# A nanobody against Alkalihalobacillus thioredoxin

The target is thioredoxin from Alkalihalobacillus.

Target sequence: MSKIQEIQTLKQWEEIYMKSAERKAIILKYNEHCVICQRAYSEFEKFFSQYDKENVDVYIIDVVRSKPVSKQVANDLEVTHQSPQLIIMKDFDSVWCDNHQSIELKNIQAGSRKIS

Starting nanobody, numbered sequentially along the chain rather than by an antibody scheme: QVQLVESGGGLVQPGGSLRLSCAASGFDVDDANMAWFRQAPGKEREGVSWLRGVLGETTYVDSVKDRFTISRHNANNTVYLQMNMLKPEDTAIYYCAASKSFRNRRGPEDYDYWGQGTQVTVSS

All structures and outcomes here are computed, with each effect based on a score for the predicted interface, and none has been confirmed by experiment.

## Contacts from CDR3 and CDR2

Round 1 introduced R103K into CDR3 of the starting nanobody, and the variant was inferior by the score. The binder's Arg103 had rested against the target's Tyr17, hydrogen-bonded to the backbone of Asp76 and formed salt bridges with Glu78 and Asp93. With lysine, the complex could not be modelled reliably. Lysine keeps the positive charge, but it is shorter and lacks the flat guanidinium group that lets arginine engage several partners at once. Charge alone was probably insufficient here, and the starting sequence remained the working design.

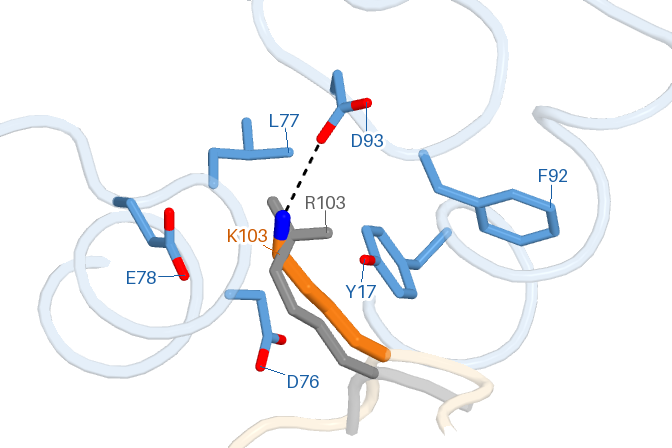
R103K near the target's Tyr17, Asp76, Glu78 and Asp93, with the old side chain in gray, the new one in orange and target residues in blue. In every panel, a dashed line is a polar contact in that particular model; the discussion ignores those that don't recur across predictions.

In round 2, L55V in CDR2 made the modelled interaction much weaker. The binder's Leu55 had lain against Glu14 and Glu15 on a target helix, with a backbone hydrogen bond to Glu14. The valine variant had no dependable placement on the target. Valine is also hydrophobic, but it is shorter and branches next to the backbone, so it may have missed the helix surface or strained the loop. Leucine was kept.

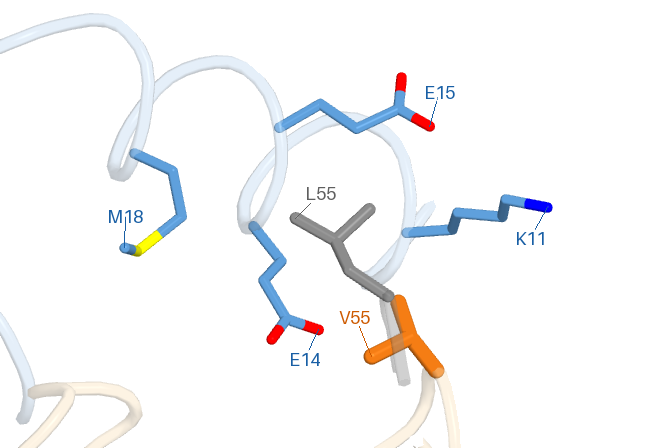
L55V beside the target's Lys11, Glu14, Glu15 and Met18.

Round 3 combined F102Y/R103K, and the modelled interaction got weaker. The binder's Phe102 had nestled among the target's Trp13, Glu14, Tyr17, Gln72 and Asp76, bridging two helices, while its backbone hydrogen-bonded to Asp76. The variant's binding geometry was too uncertain to read. Because R103K had already been unfavorable alone, the result said little about tyrosine at position 102. Neither mutation was retained.

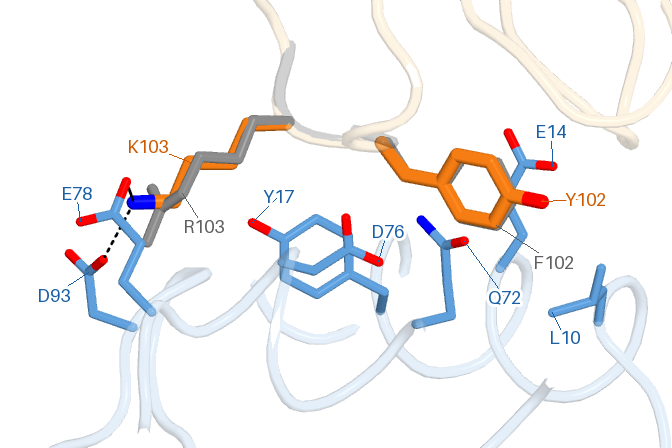
F102Y/R103K with the target's Glu14, Tyr17, Gln72, Asp76, Glu78 and Asp93.

## The site around binder position 102 and the neighboring loops

Round 4 tested N33S/F102Y, which was far superior by the score. In CDR1, Asn33 had only grazed the target's Glu14, and Ser33 made no persistent contact with the target. Tyr102 reproduced the packing of phenylalanine and its backbone hydrogen bond to Asp76, as might be expected from a residue with the same ring. Elsewhere, the binder's Arg52 lost its salt bridge with Glu14.

These contacts did not explain the gain. A smaller residue at position 33 may have let the loops settle differently, or the tyrosine hydroxyl may have suited the partly polar surroundings, but neither mutation was tested alone. The pair was carried forward as the new working design.

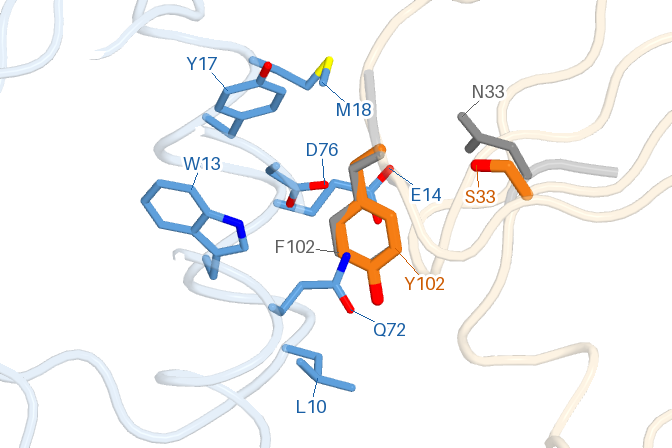
N33S/F102Y with the target's Trp13, Glu14, Tyr17, Gln72 and Asp76.

R52N/Y102F, in round 5, gave a weaker modelled interaction than the working design. Arg52 in CDR2 had packed against the target's Met18, whereas the shorter asparagine only brushed Met18 and Glu14. Phe102 kept most of the tyrosine's contacts but no longer lay against Tyr17, and the binder's Arg103 lost its salt bridge with Glu78. The long aliphatic stem of arginine may be useful for covering methionine, although the two mutations could not be separated. Both were dropped.

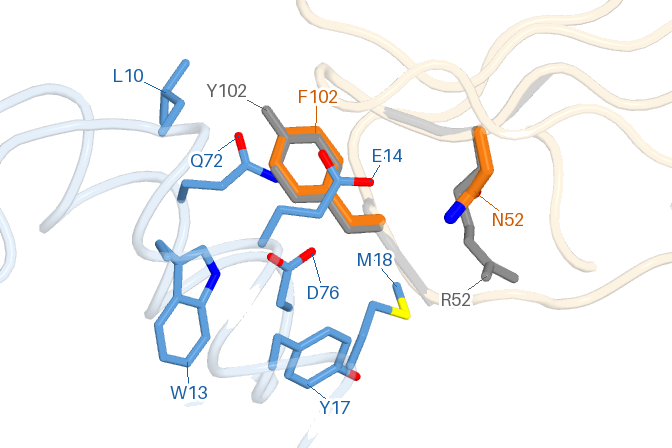
R52N/Y102F with the target's Trp13, Glu14, Tyr17, Met18 and Asp76.

Round 6 tried K100N/Y102F, and the score was essentially unchanged. The binder's Lys100 had hydrogen-bonded to the target's Gln72 through its backbone, and Asn100 did the same, since such a bond needs no particular side chain. Phe102 again kept the aromatic contacts except for the one with Tyr17.

Unless the two effects cancelled, neither the charge at position 100 nor the hydroxyl at position 102 mattered much. That reading would make R52N the likelier cause of the loss in round 5, though it remained an inference. The working design kept Lys100 and Tyr102.

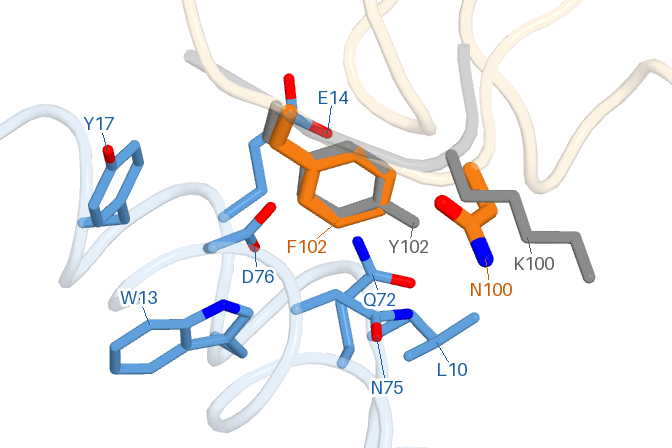
K100N/Y102F near the target's Trp13, Tyr17, Gln72 and Asp76.

With K100L/Y102N in round 7, the modelled interaction became far weaker. The prediction no longer settled on a trustworthy complex, so the fate of the bond from binder position 100 to the target's Gln72 was unknown. Asparagine is small and polar, and it probably could not fill the space that a ring had occupied between the target's helices. Leucine at position 100 may also have contributed. The pair was discarded.

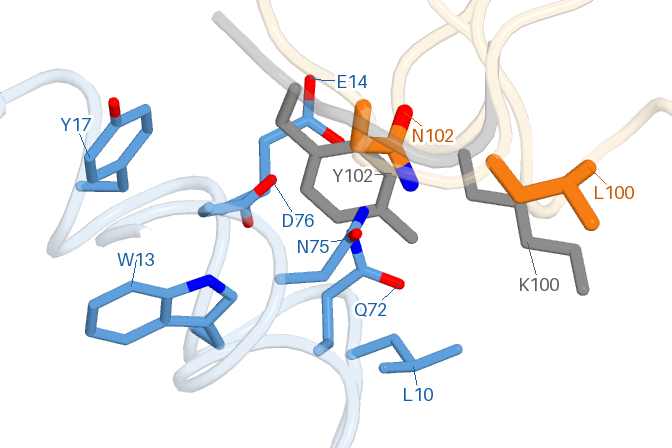
K100L/Y102N laid onto the earlier design's pose, near the target's Trp13, Glu14, Tyr17, Gln72 and Asp76.

## CDR1 at position 32

Round 8 made the single mutation A32T, and the modelled interaction got stronger. Neither alanine nor threonine at this binder position touched the target consistently, so direct contacts offered no explanation. Threonine adds some bulk and a hydroxyl, which might have steadied CDR1 and the adjacent Asp31, a residue that lay against the target's Leu10. Thr32 joined the working design.

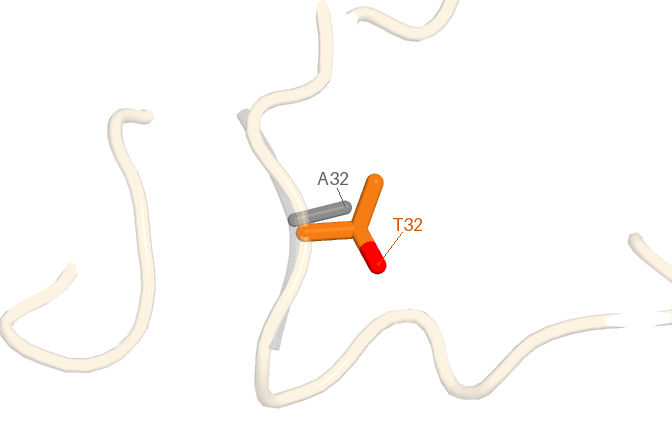
A32T in the binder, with no target residue close enough to be drawn.

## Binder position 101 and the target's Asp76

S101I, the mutation in round 9, was far inferior by the score. The binder's Ser101 had formed a hydrogen bond with the target's Asp76. Isoleucine made only glancing contact with Gln72, Asn75 and Asp76, and the bond was gone. A hydrocarbon side chain cannot donate a hydrogen bond to a carboxylate, and this one gained little packing in exchange, which probably accounted for the loss. Serine stayed.

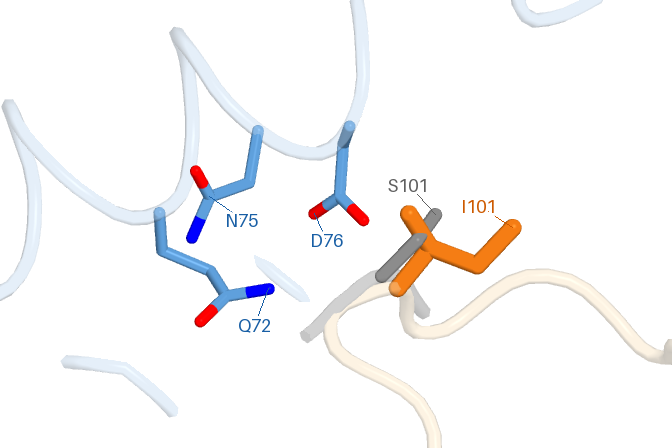
S101I facing the target's Gln72, Asn75 and Asp76.

In round 10, S101H weakened the modelled interaction, though less severely. His101 packed against the target's Asn75 and hydrogen-bonded to its backbone, but it did not preserve the serine's bond to Asp76. The larger ring apparently carried its polar atoms past the aspartate, and the new contacts did not seem to compensate. Histidine was not adopted.

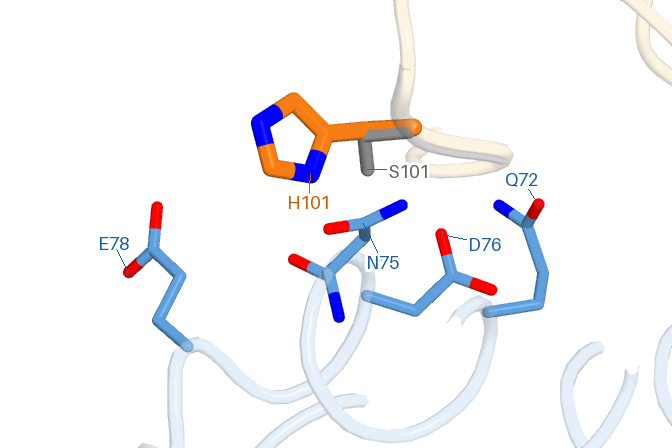
S101H among the target's Gln72, Asn75, Asp76 and Glu78.

Round 11 brought S101T, which was superior by the score. Thr101 kept the hydrogen bond to the target's Asp76, and no new contact appeared. Threonine holds a hydroxyl at the same distance from the backbone as serine, and its extra methyl group may have restricted that hydroxyl to a useful orientation. Isoleucine is also branched at the beta carbon, so branching alone was not enough. Taken together, these variants suggested that the position needed a short side chain with a hydroxyl. Thr101 entered the working design.

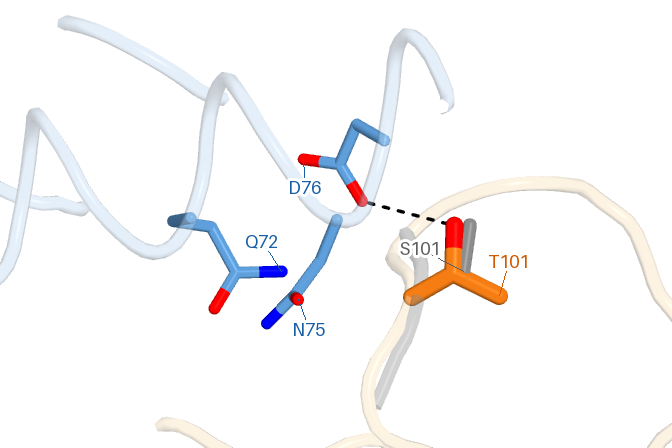
S101T facing the target's Gln72, Asn75 and Asp76.

## Binder positions 52 and 102

For R52K/Y102H in round 12, the modelled interaction was much weaker. In the working design, Arg52 lay against the target's Met18, and Tyr102 against Trp13, Glu14, Gln72 and Asp76. The variant could not be placed with any certainty. Lysine preserved the charge and histidine the aromatic character, but each was smaller than the residue it replaced, and histidine is more polar. Either could have loosened the fit, and both were set aside.

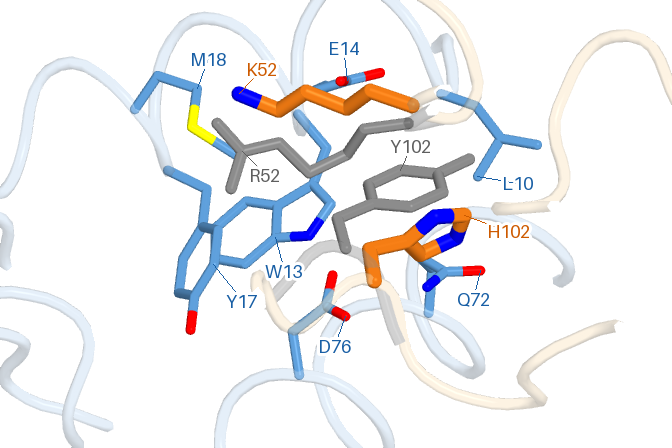
R52K/Y102H laid onto the earlier design's pose, near the target's Trp13, Glu14, Met18, Gln72 and Asp76.

Round 13 examined R52H/Y102I, and this variant was far inferior by the score. No reliable arrangement emerged to show what became of the same contacts. Histidine lacks the reach of arginine toward the target's Met18, while isoleucine is hydrophobic but has no flat face to lay between the helices. The result was consistent with a preference for a six-membered aromatic ring at binder position 102, although the simultaneous change at 52 left the cause open. Arg52 and Tyr102 remained.

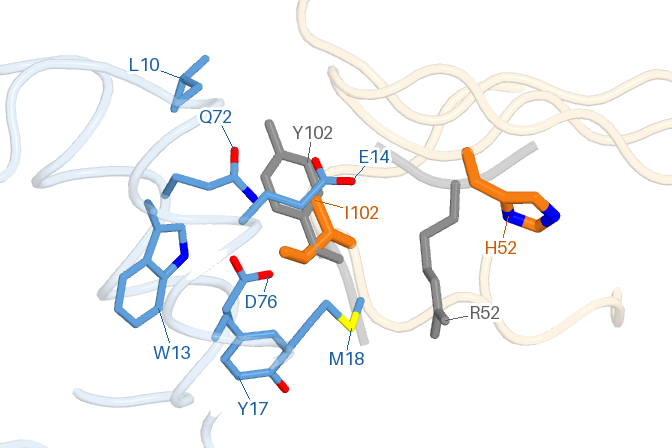
R52H/Y102I with the target's Trp13, Glu14, Tyr17, Met18 and Asp76.

## Binder position 55 and the target helix

In round 14, L55K greatly weakened the modelled interaction. By then the binder's Leu55 lay against the target's Lys11 as well as Glu14 and Glu15, still with its backbone hydrogen bond to Glu14. A positive charge might seem suited to the glutamates, yet the lysine variant yielded no credible complex. Leucine was probably covering the aliphatic stems of these charged residues, a role poorly served by a flexible, charged chain. It was retained.

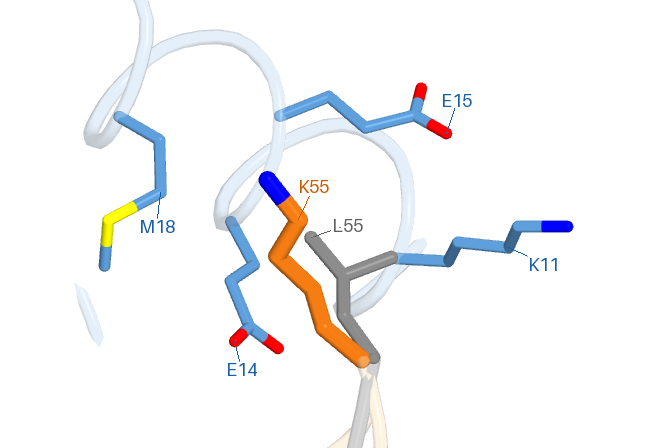
L55K laid onto the earlier design's pose, beside the target's Lys11, Glu14, Glu15 and Met18.

The L55M variant of round 15 was far inferior by the score. Methionine is close to leucine in size and is also nonpolar, but the complex again became too uncertain to show any packing on the target's Lys11, Glu14 and Glu15. Hydrophobicity alone therefore seemed insufficient, and the compact, forked end of leucine may have mattered. The working design was unchanged.

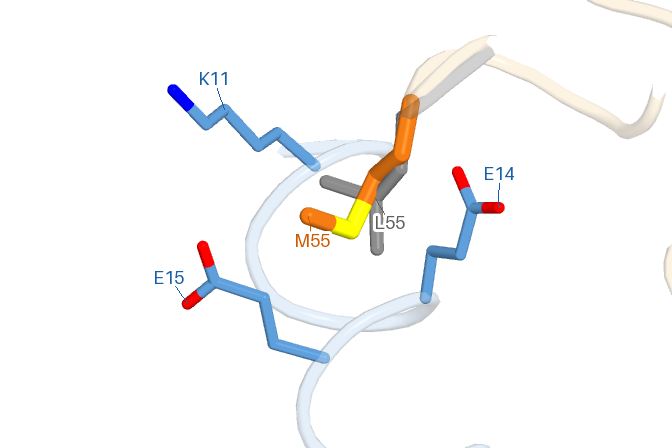
L55M beside the target's Lys11, Glu14 and Glu15.

Round 16 tested L55R, and the modelled interaction got much weaker. Arginine could in principle pair with the target's Glu14 or Glu15, but no well-defined complex replaced the one in which leucine had covered them. Nearby Lys11 might repel a cation, although that would not explain the valine and methionine results. A requirement for leucine's particular shape fitted all four substitutions better, and Leu55 stayed.

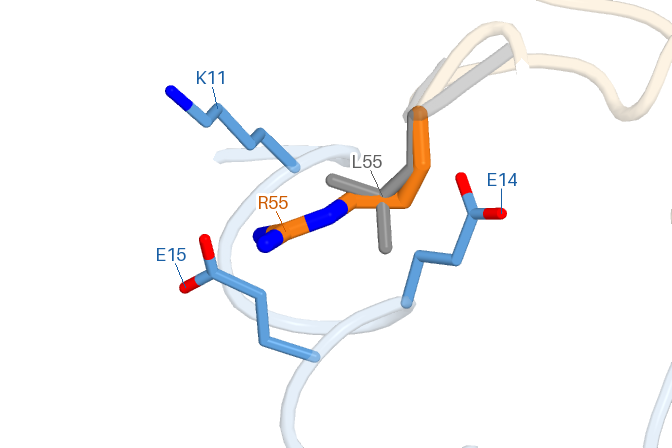
L55R laid onto the earlier design's pose, beside the target's Lys11, Glu14 and Glu15.

## The interface as a whole

The best design was the one reached in round 11, carrying A32T/N33S/S101T/F102Y. It was far superior to the starting nanobody by the score, and its interface was predicted with confidence.

Final sequence: QVQLVESGGGLVQPGGSLRLSCAASGFDVDDTSMAWFRQAPGKEREGVSWLRGVLGETTYVDSVKDRFTISRHNANNTVYLQMNMLKPEDTAIYYCAASKTYRNRRGPEDYDYWGQGTQVTVSS

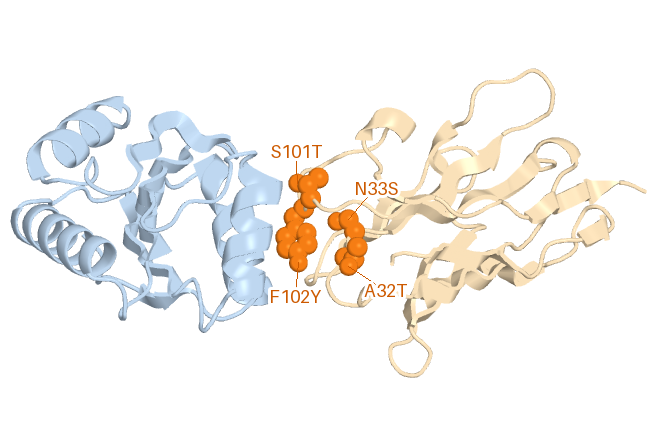
The final complex, with the target in pale blue, the binder in pale orange and the side chains that differ from the start as orange spheres.

The predictions favored a binder that spanned two target helices. Along the helix running through Leu10 to Met18, the binder's Asp31 and Val54 covered Leu10, Val54 and Leu55 made backbone hydrogen bonds to Glu14, and Arg52 lay against Met18. Position 55 called for leucine, with shorter, unbranched and positively charged replacements all strongly disfavored. Arginine was the safest choice at 52, although it was only ever replaced alongside another mutation.

Between the helices, the models favored tyrosine or phenylalanine at binder position 102, and variants carrying asparagine, histidine or isoleucine there all scored poorly as double mutants. The target's Asp76 was best served by a small hydroxyl-bearing residue at 101, preferably threonine, rather than a bulky or nonpolar one. Position 100 bonded to Gln72 through its backbone and appeared to accept lysine or asparagine. Position 103 favored arginine over lysine, reaching the target's Tyr17, Glu78 and Asp93 and the backbones of Asp76 and Phe92, while the binder's Arg105 also paired with Glu78.

Away from direct contact, the predictions favored Thr32 and, together with Tyr102, Ser33. At the contacting positions 55 and 103, they argued against assuming that similar hydrophobicity or the same charge could stand in for a side chain's shape.